# Mutating a minibinder against a PemK/MazF family toxin

The target is a type II toxin-antitoxin system PemK/MazF family toxin.

Target sequence: MKGDIVFVRFPYTDMTNAKPRPALVLHEEKDEVVLAYISSRVPIVPTKTDVLVLRSDSFFEATGLKRDSVIKLSVLATLKKWFIEGLFGEADGTLRHEINTKLALCYRL

Starting binder sequence: GKKFDFKEERKRSGKDDQIIFDAIVEEAKKKGGEALDDADVKAIVAAAKKAGVEVDDDTEDSFLTIIDYAESQDEGLQDMIDALQ

Here is the predicted structure of the unmutated complex.
Amino acid sequence: MKGDIVFVRFPYTDMTNAKPRPALVLHEEKDEVVLAYISSRVPIVPTKTDVLVLRSDSFFEATGLKRDSVIKLSVLATLKKWFIEGLFGEADGTLRHEINTKLALCYRL
Amino acid sequence: GKKFDFKEERKRSGKDDQIIFDAIVEEAKKKGGEALDDADVKAIVAAAKKAGVEVDDDTEDSFLTIIDYAESQDEGLQDMIDALQ
Repeated sequence: MKGDIVFVRFPYTDMTNAKPRPALVLHEEKDEVVLAYISSRVPIVPTKTDVLVLRSDSFFEATGLKRDSVIKLSVLATLKKWFIEGLFGEADGTLRHEINTKLALCYRL
Repeated sequence: GKKFDFKEERKRSGKDDQIIFDAIVEEAKKKGGEALDDADVKAIVAAAKKAGVEVDDDTEDSFLTIIDYAESQDEGLQDMIDALQ
């Protein structure tokens, strides 16, 4: 499950309207997962917490995504595992390396 | 695990989202269940707007996610079409 790209009902700041979207599993507990938000709205100027997942990237196919996307490491949620509706694919070793680098930059105290 | 249930997702959705679902199904039927391209997505948004529903960026992204997931399944969009007809 860690490193999977899942189809999940991801709540926004308005908890009354959880909507389906892709998300990256960062951490797994017994009943819960920590997820990073994924959007198909790729910024022109990515922030330091953005990881681009473009159709031109060698690691794109493994993700199971169909569109240029961005993993937003600044947008995390801890959800019960039963919010997961399905599986798109996974981050491969190349993509995991980039994610881990940015996680260290973003969350190191 | 449980397979994503398009019918239940539409049923639990608000009135505006149901209109968007219907627009998606109509476009998918025109394409014979084949994959939807950017022009098809624009047609869906335009049809929703004509029916009085604004599709903001977050809503569009969520519906694109549903479409992409449906297209990734063995039956393509046909399972979604069958469920929502």

All structures here are computed, so every effect on binding is a prediction rather than a measurement.

## The binder's periphery and the end of helix 4

With A51K, predicted binding comes out about equal to the starting design, which remains the incumbent. Neither alanine nor lysine at this helix 3 position keeps a contact with the target.

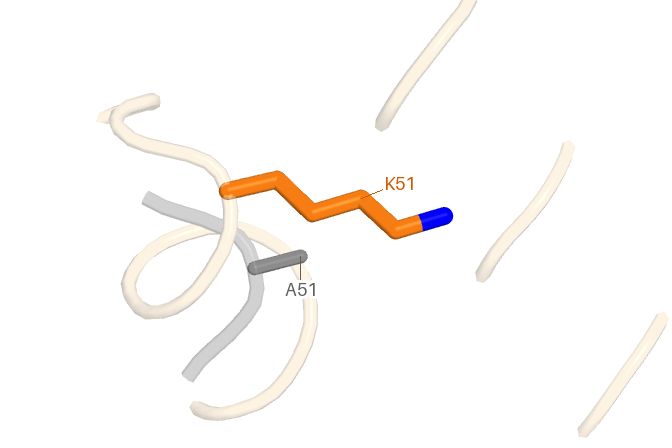
Binder mutation A51K, with the old side chain gray and the new one orange; target residues, blue when drawn, are out of range here. These views use one predicted model apiece and draw its polar contacts as dashes; only those that persist from model to model count as bonds in the text.

The K2R mutant is predicted to bind the target no differently and is not kept. Lysine and arginine, in the binder's N-terminal loop, both merely graze target E85.

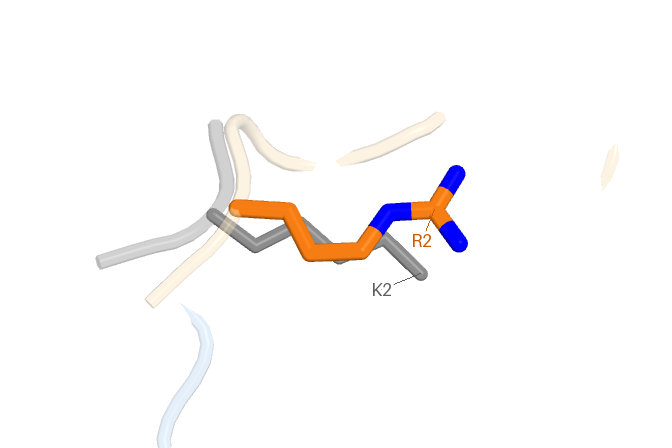
Binder mutation K2R, with no target residue near enough to draw.

Put simply, K2Y with L64Q makes the modeled binder stick far less tightly. The mutant cannot be placed reliably on the target. Binder L64, in helix 4, normally rests against target R67, and a polar glutamine may pack poorly there, but neither mutation is isolated.

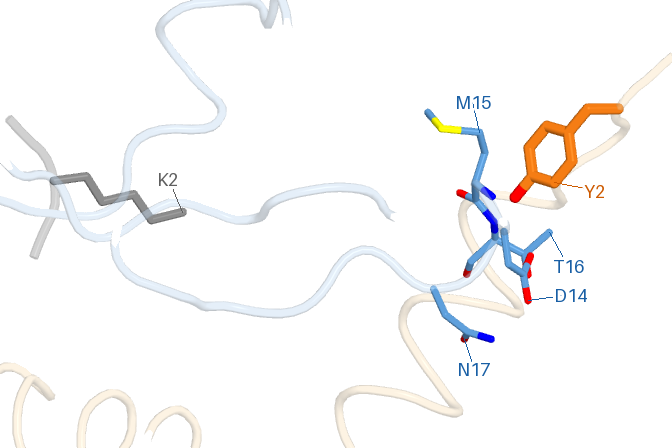
Binder K2Y laid onto the incumbent's pose, near target D14, M15, T16 and N17.

Once R12E and D68W are made, the predicted interaction is preserved, and the incumbent stays. R12E removes a positive charge in helix 1 from beside target R9. Binder W68 gives up aspartate's salt bridge to target R67 but extends its packing from K66 and R67 to S40 and L65. Binder D38 also pairs with target R67, so gains and losses may cancel.

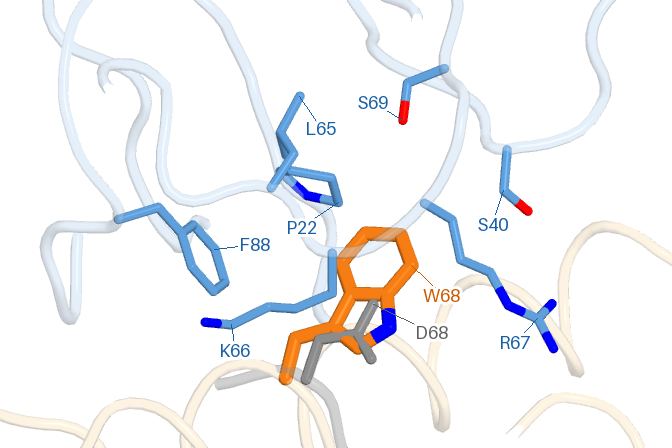
Binder D68W among target residues including S40, L65, K66 and R67.

Following D58N and D68T, the binder is predicted to bind more weakly. Binder N58 adds packing and a hydrogen bond with target Y12, while binder T68 replaces the salt bridge to target R67 with a hydrogen bond. Removing two negative charges opposite a basic surface may outweigh the new contacts.

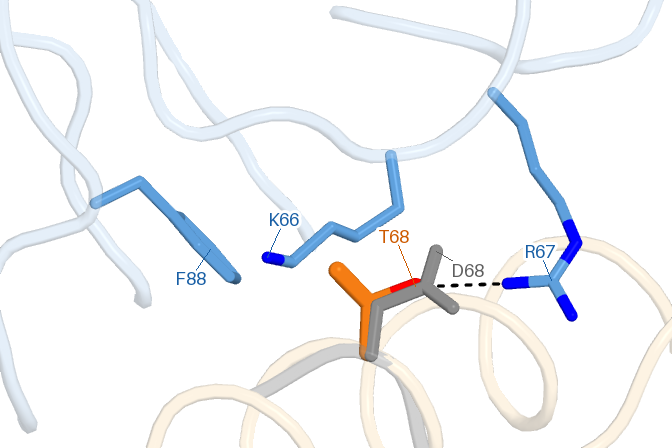
Binder D68T beside target K66, R67 and F88.

## The patch around target F7

With K2S and Y69F, computed binding comes out about equal to the incumbent, which is retained. Binder S2 has no lasting contact. Binder F69 keeps tyrosine's packing against target F7, G86 and F88 and adds L87, suggesting that the ring matters more than its hydroxyl.

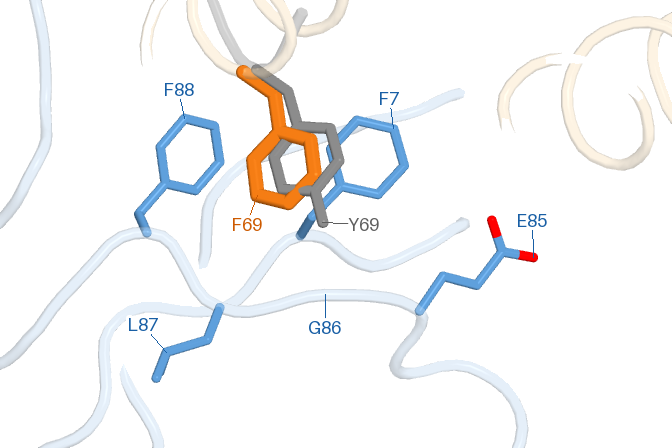
Binder Y69F with target F7, G86, L87 and F88.

D57E with I66A is predicted to make the binder bind worse. Binder E57 keeps the salt bridge to target R41, whereas binder A66 loses isoleucine's packing against target F7 and P20. That hydrophobic loss is a plausible cause, although the two mutations are not separated.

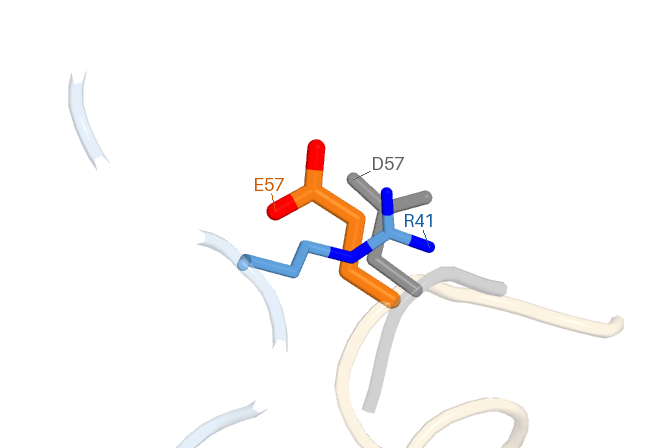
Binder D57E beside target R41.

In short, Y69G makes the modeled binder stick far less tightly, and no dependable pose emerges. Glycine removes the ring that covers target F7, G86 and F88, and its flexibility may also loosen helix 4.

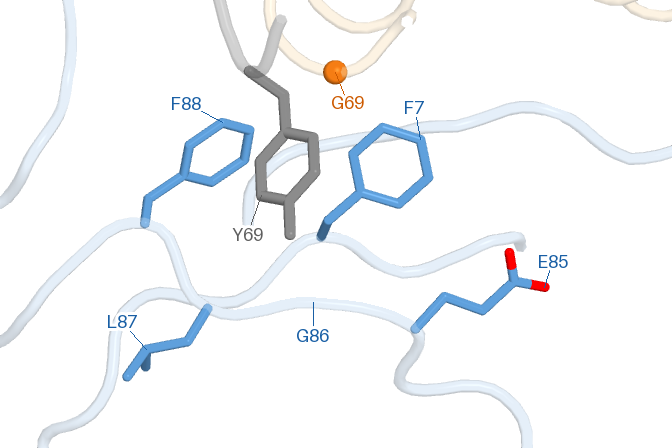
Binder Y69G with target F7 and the stretch from E85 to F88.

## The polar site at target R21 and S39

Once D61E is made, the predicted interaction is greatly strengthened, and this mutant becomes the incumbent. Like aspartate, binder E61 forms a salt bridge with target R21 and hydrogen bonds to S39 and the S40 backbone. It gives up the other S40 contacts but now packs against R21. Binder S62 trades a hydrogen bond to target P20 for one to R21, and binder F4 gains a backbone hydrogen bond with target E85. The extra methylene may let the carboxylate reach its partners with the helix better seated.

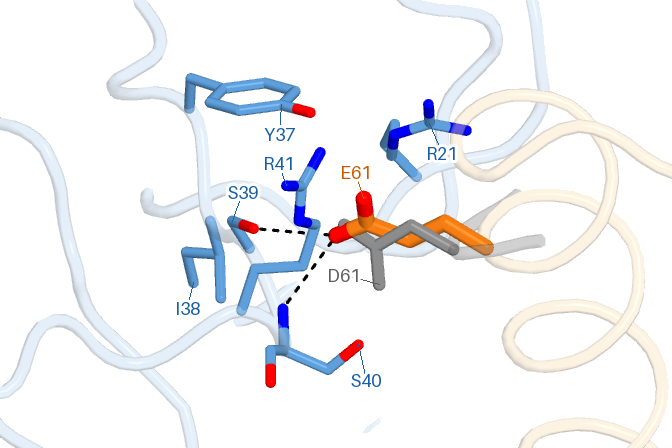
Binder D61E among target residues including R21, S39, S40 and R41.

Following E61Q, the binder is expected to bind more weakly than the new incumbent. Glutamine keeps the hydrogen bonds to target S39 and S40 and touches R41, but loses both the salt bridge and the packing with R21. Since the side chains are similar in length, the charge appears to matter.

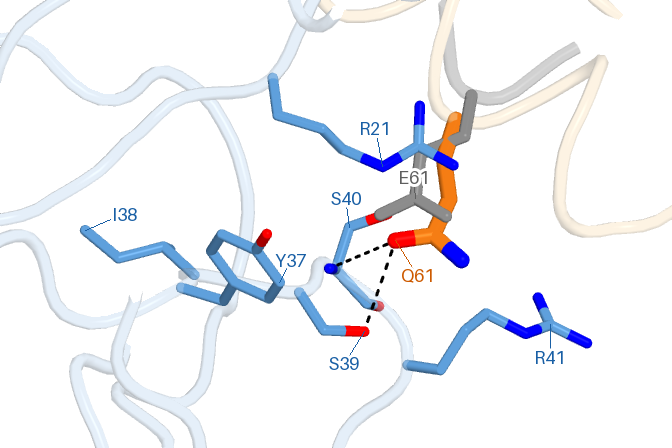
Binder E61Q with target R21, S39, S40 and R41.

## The binder's N-terminal region and target E85

With F4H and Y69E, predicted binding comes out far weaker than for the incumbent, with no trustworthy pose. Both original binder rings lie against target F7. Polar replacements probably suit that patch poorly, and binder E69 may also be repelled by target E85.

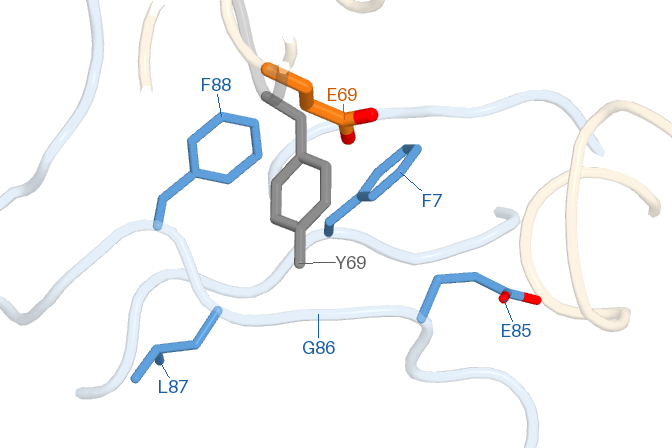
Binder Y69E laid onto the incumbent's pose, near target F7, E85, G86 and F88.

The K15P mutant is predicted to bind the target worse. Neither residue holds a target contact, but binder F4 loses its backbone hydrogen bond to target E85. Proline may distort helix 2 and shift the N-terminal loop indirectly.

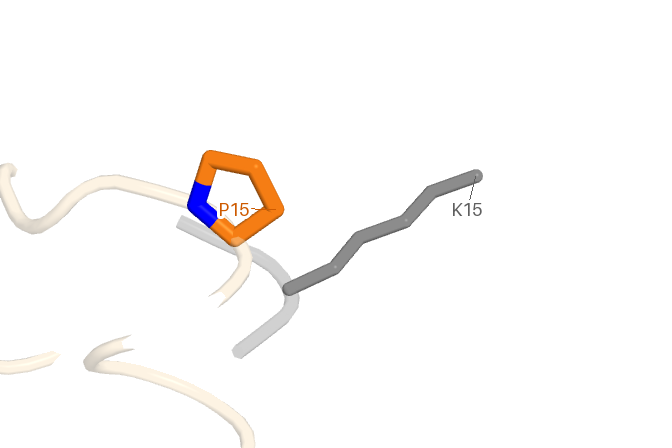
Binder K15P, with no target residue within drawing range.

Put simply, K2R with E26A makes the modeled binder stick more tightly, and both mutations join E61 in the incumbent. Binder R2 brushes target W82 as well as I84 and E85, while position 26, in helix 2, stays out of steady contact. Binder I66 regains the packing against target F7 seen at the start. These small changes do not clearly explain the gain, and K2R alone is neutral in the starting background, so neither mutation can take the credit.

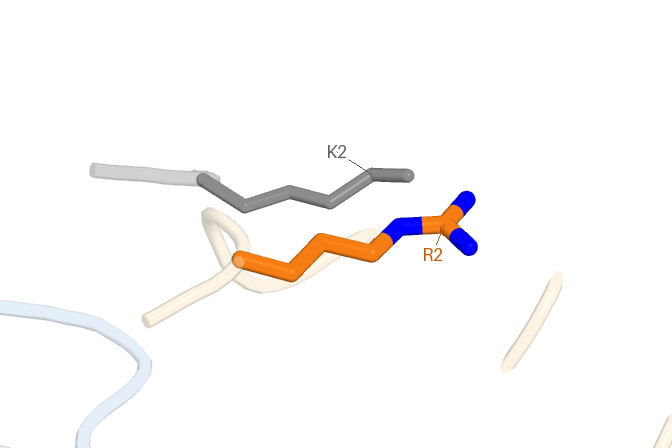
Binder K2R in the double mutant, with no target residue close enough to show.

Once F4Y is made, the predicted interaction is undermined. Binder Y4 keeps the packing against target F7 and E85 and the backbone hydrogen bond, so the contacts do not explain the loss. Partly burying the added hydroxyl may carry a cost.

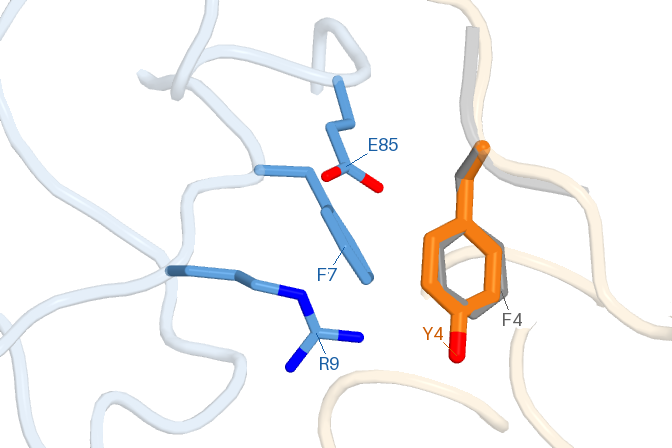
Binder F4Y beside target F7, R9 and E85.

## Along the binding face of helix 4

Following E61D and I66M, the binder is predicted to bind far more weakly. Binder D61 hydrogen bonds to target S39 and S40 but loses R21, and the hydrogen bonds from binder F4 and S62 that came with E61 disappear. Binder M66 still lies against target F7 and P20. This fits a preference for the longer acid, though methionine may contribute.

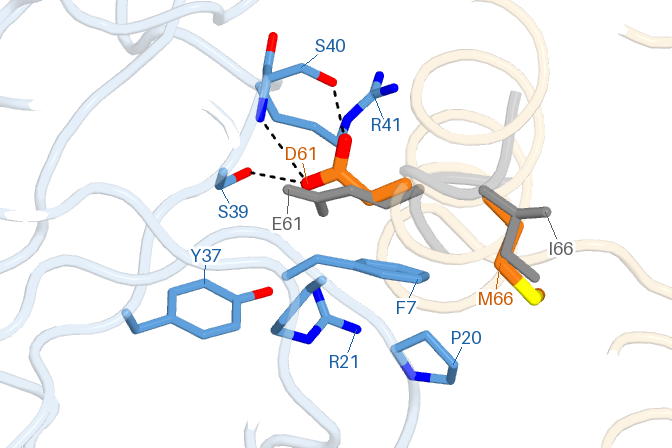
Binder E61D and I66M with target residues including F7, P20, R21, S39 and S40.

With L64K and D68E, computed binding comes out far weaker than for the incumbent. Binder K64 still rests on target R67 but brings a like charge to it. Binder E68 exchanges the salt bridge to target R67 for hydrogen bonds to the K66 and R67 backbone, and binder T65 loses contact with target F88. Poorer charge pairing around R67 is a possible cause.

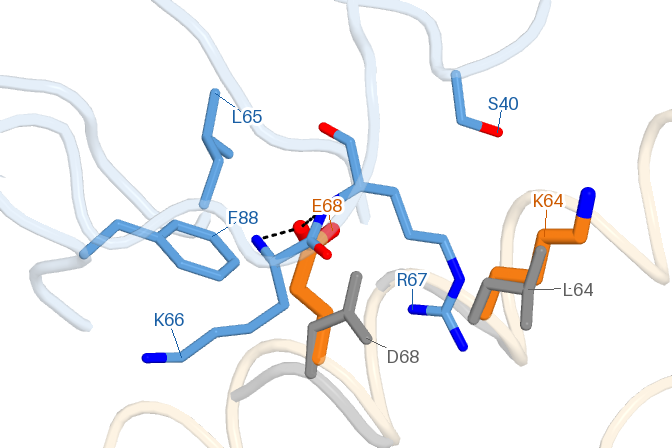
Binder L64K and D68E near target S40, L65, K66, R67 and F88.

Y69R is predicted to make the binder bind far worse. Arginine still reaches target F7 and F88 but loses G86, and binder F4 lets go of target E85. New polar contacts from binder R12 and D58 apparently do not compensate. A flexible, charged side chain seems a poor substitute for the aromatic ring.

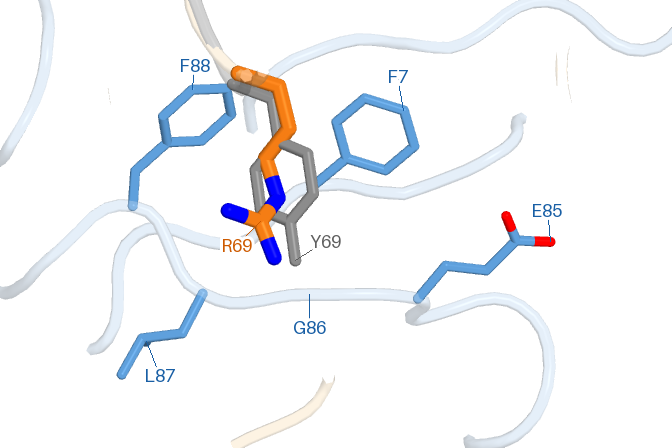
Binder Y69R with target F7, E85, G86 and F88.

## The whole interface

The best design carries K2R, E26A and D61E. It is predicted to bind far better than the starting design, with a confidently modeled interface.

Final binder sequence: GRKFDFKEERKRSGKDDQIIFDAIVAEAKKKGGEALDDADVKAIVAAAKKAGVEVDDDTEESFLTIIDYAESQDEGLQDMIDALQ

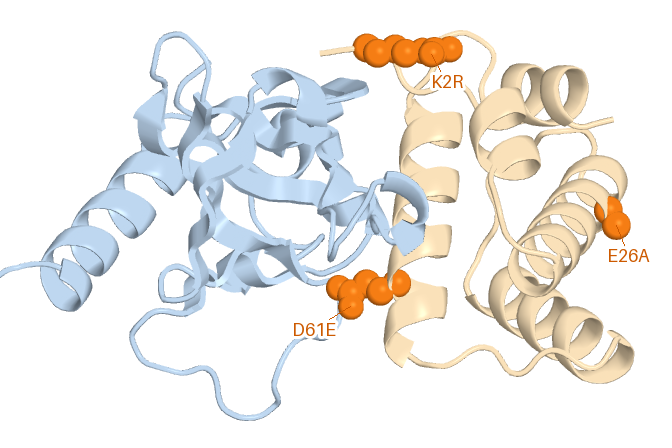
The final complex, with the target pale blue, the binder pale orange and the side chains from K2R, E26A and D61E as orange spheres.

The predictions favor a helix that presents acids to the target's basic residues and nonpolar groups to its aromatic patch. The clearest preference is glutamate at binder position 61, whose length and charge both seem to suit target R21, S39 and S40. Binder position 69 favors an aromatic ring, tyrosine or phenylalanine, against target F7, G86 and F88. Binder F4, I66 and the untested T65 complete the packing around target F7.

Opposite target K66 and R67, the models support keeping binder L64 and D68, although tryptophan at 68 is tolerated alongside R12E. They disfavor glycine or a charged residue at binder position 69, a shorter or neutral side chain at 61, tyrosine at 4 and proline at 15. Paired mutations also caution, less directly, against shrinking I66 or making L64 polar or positive.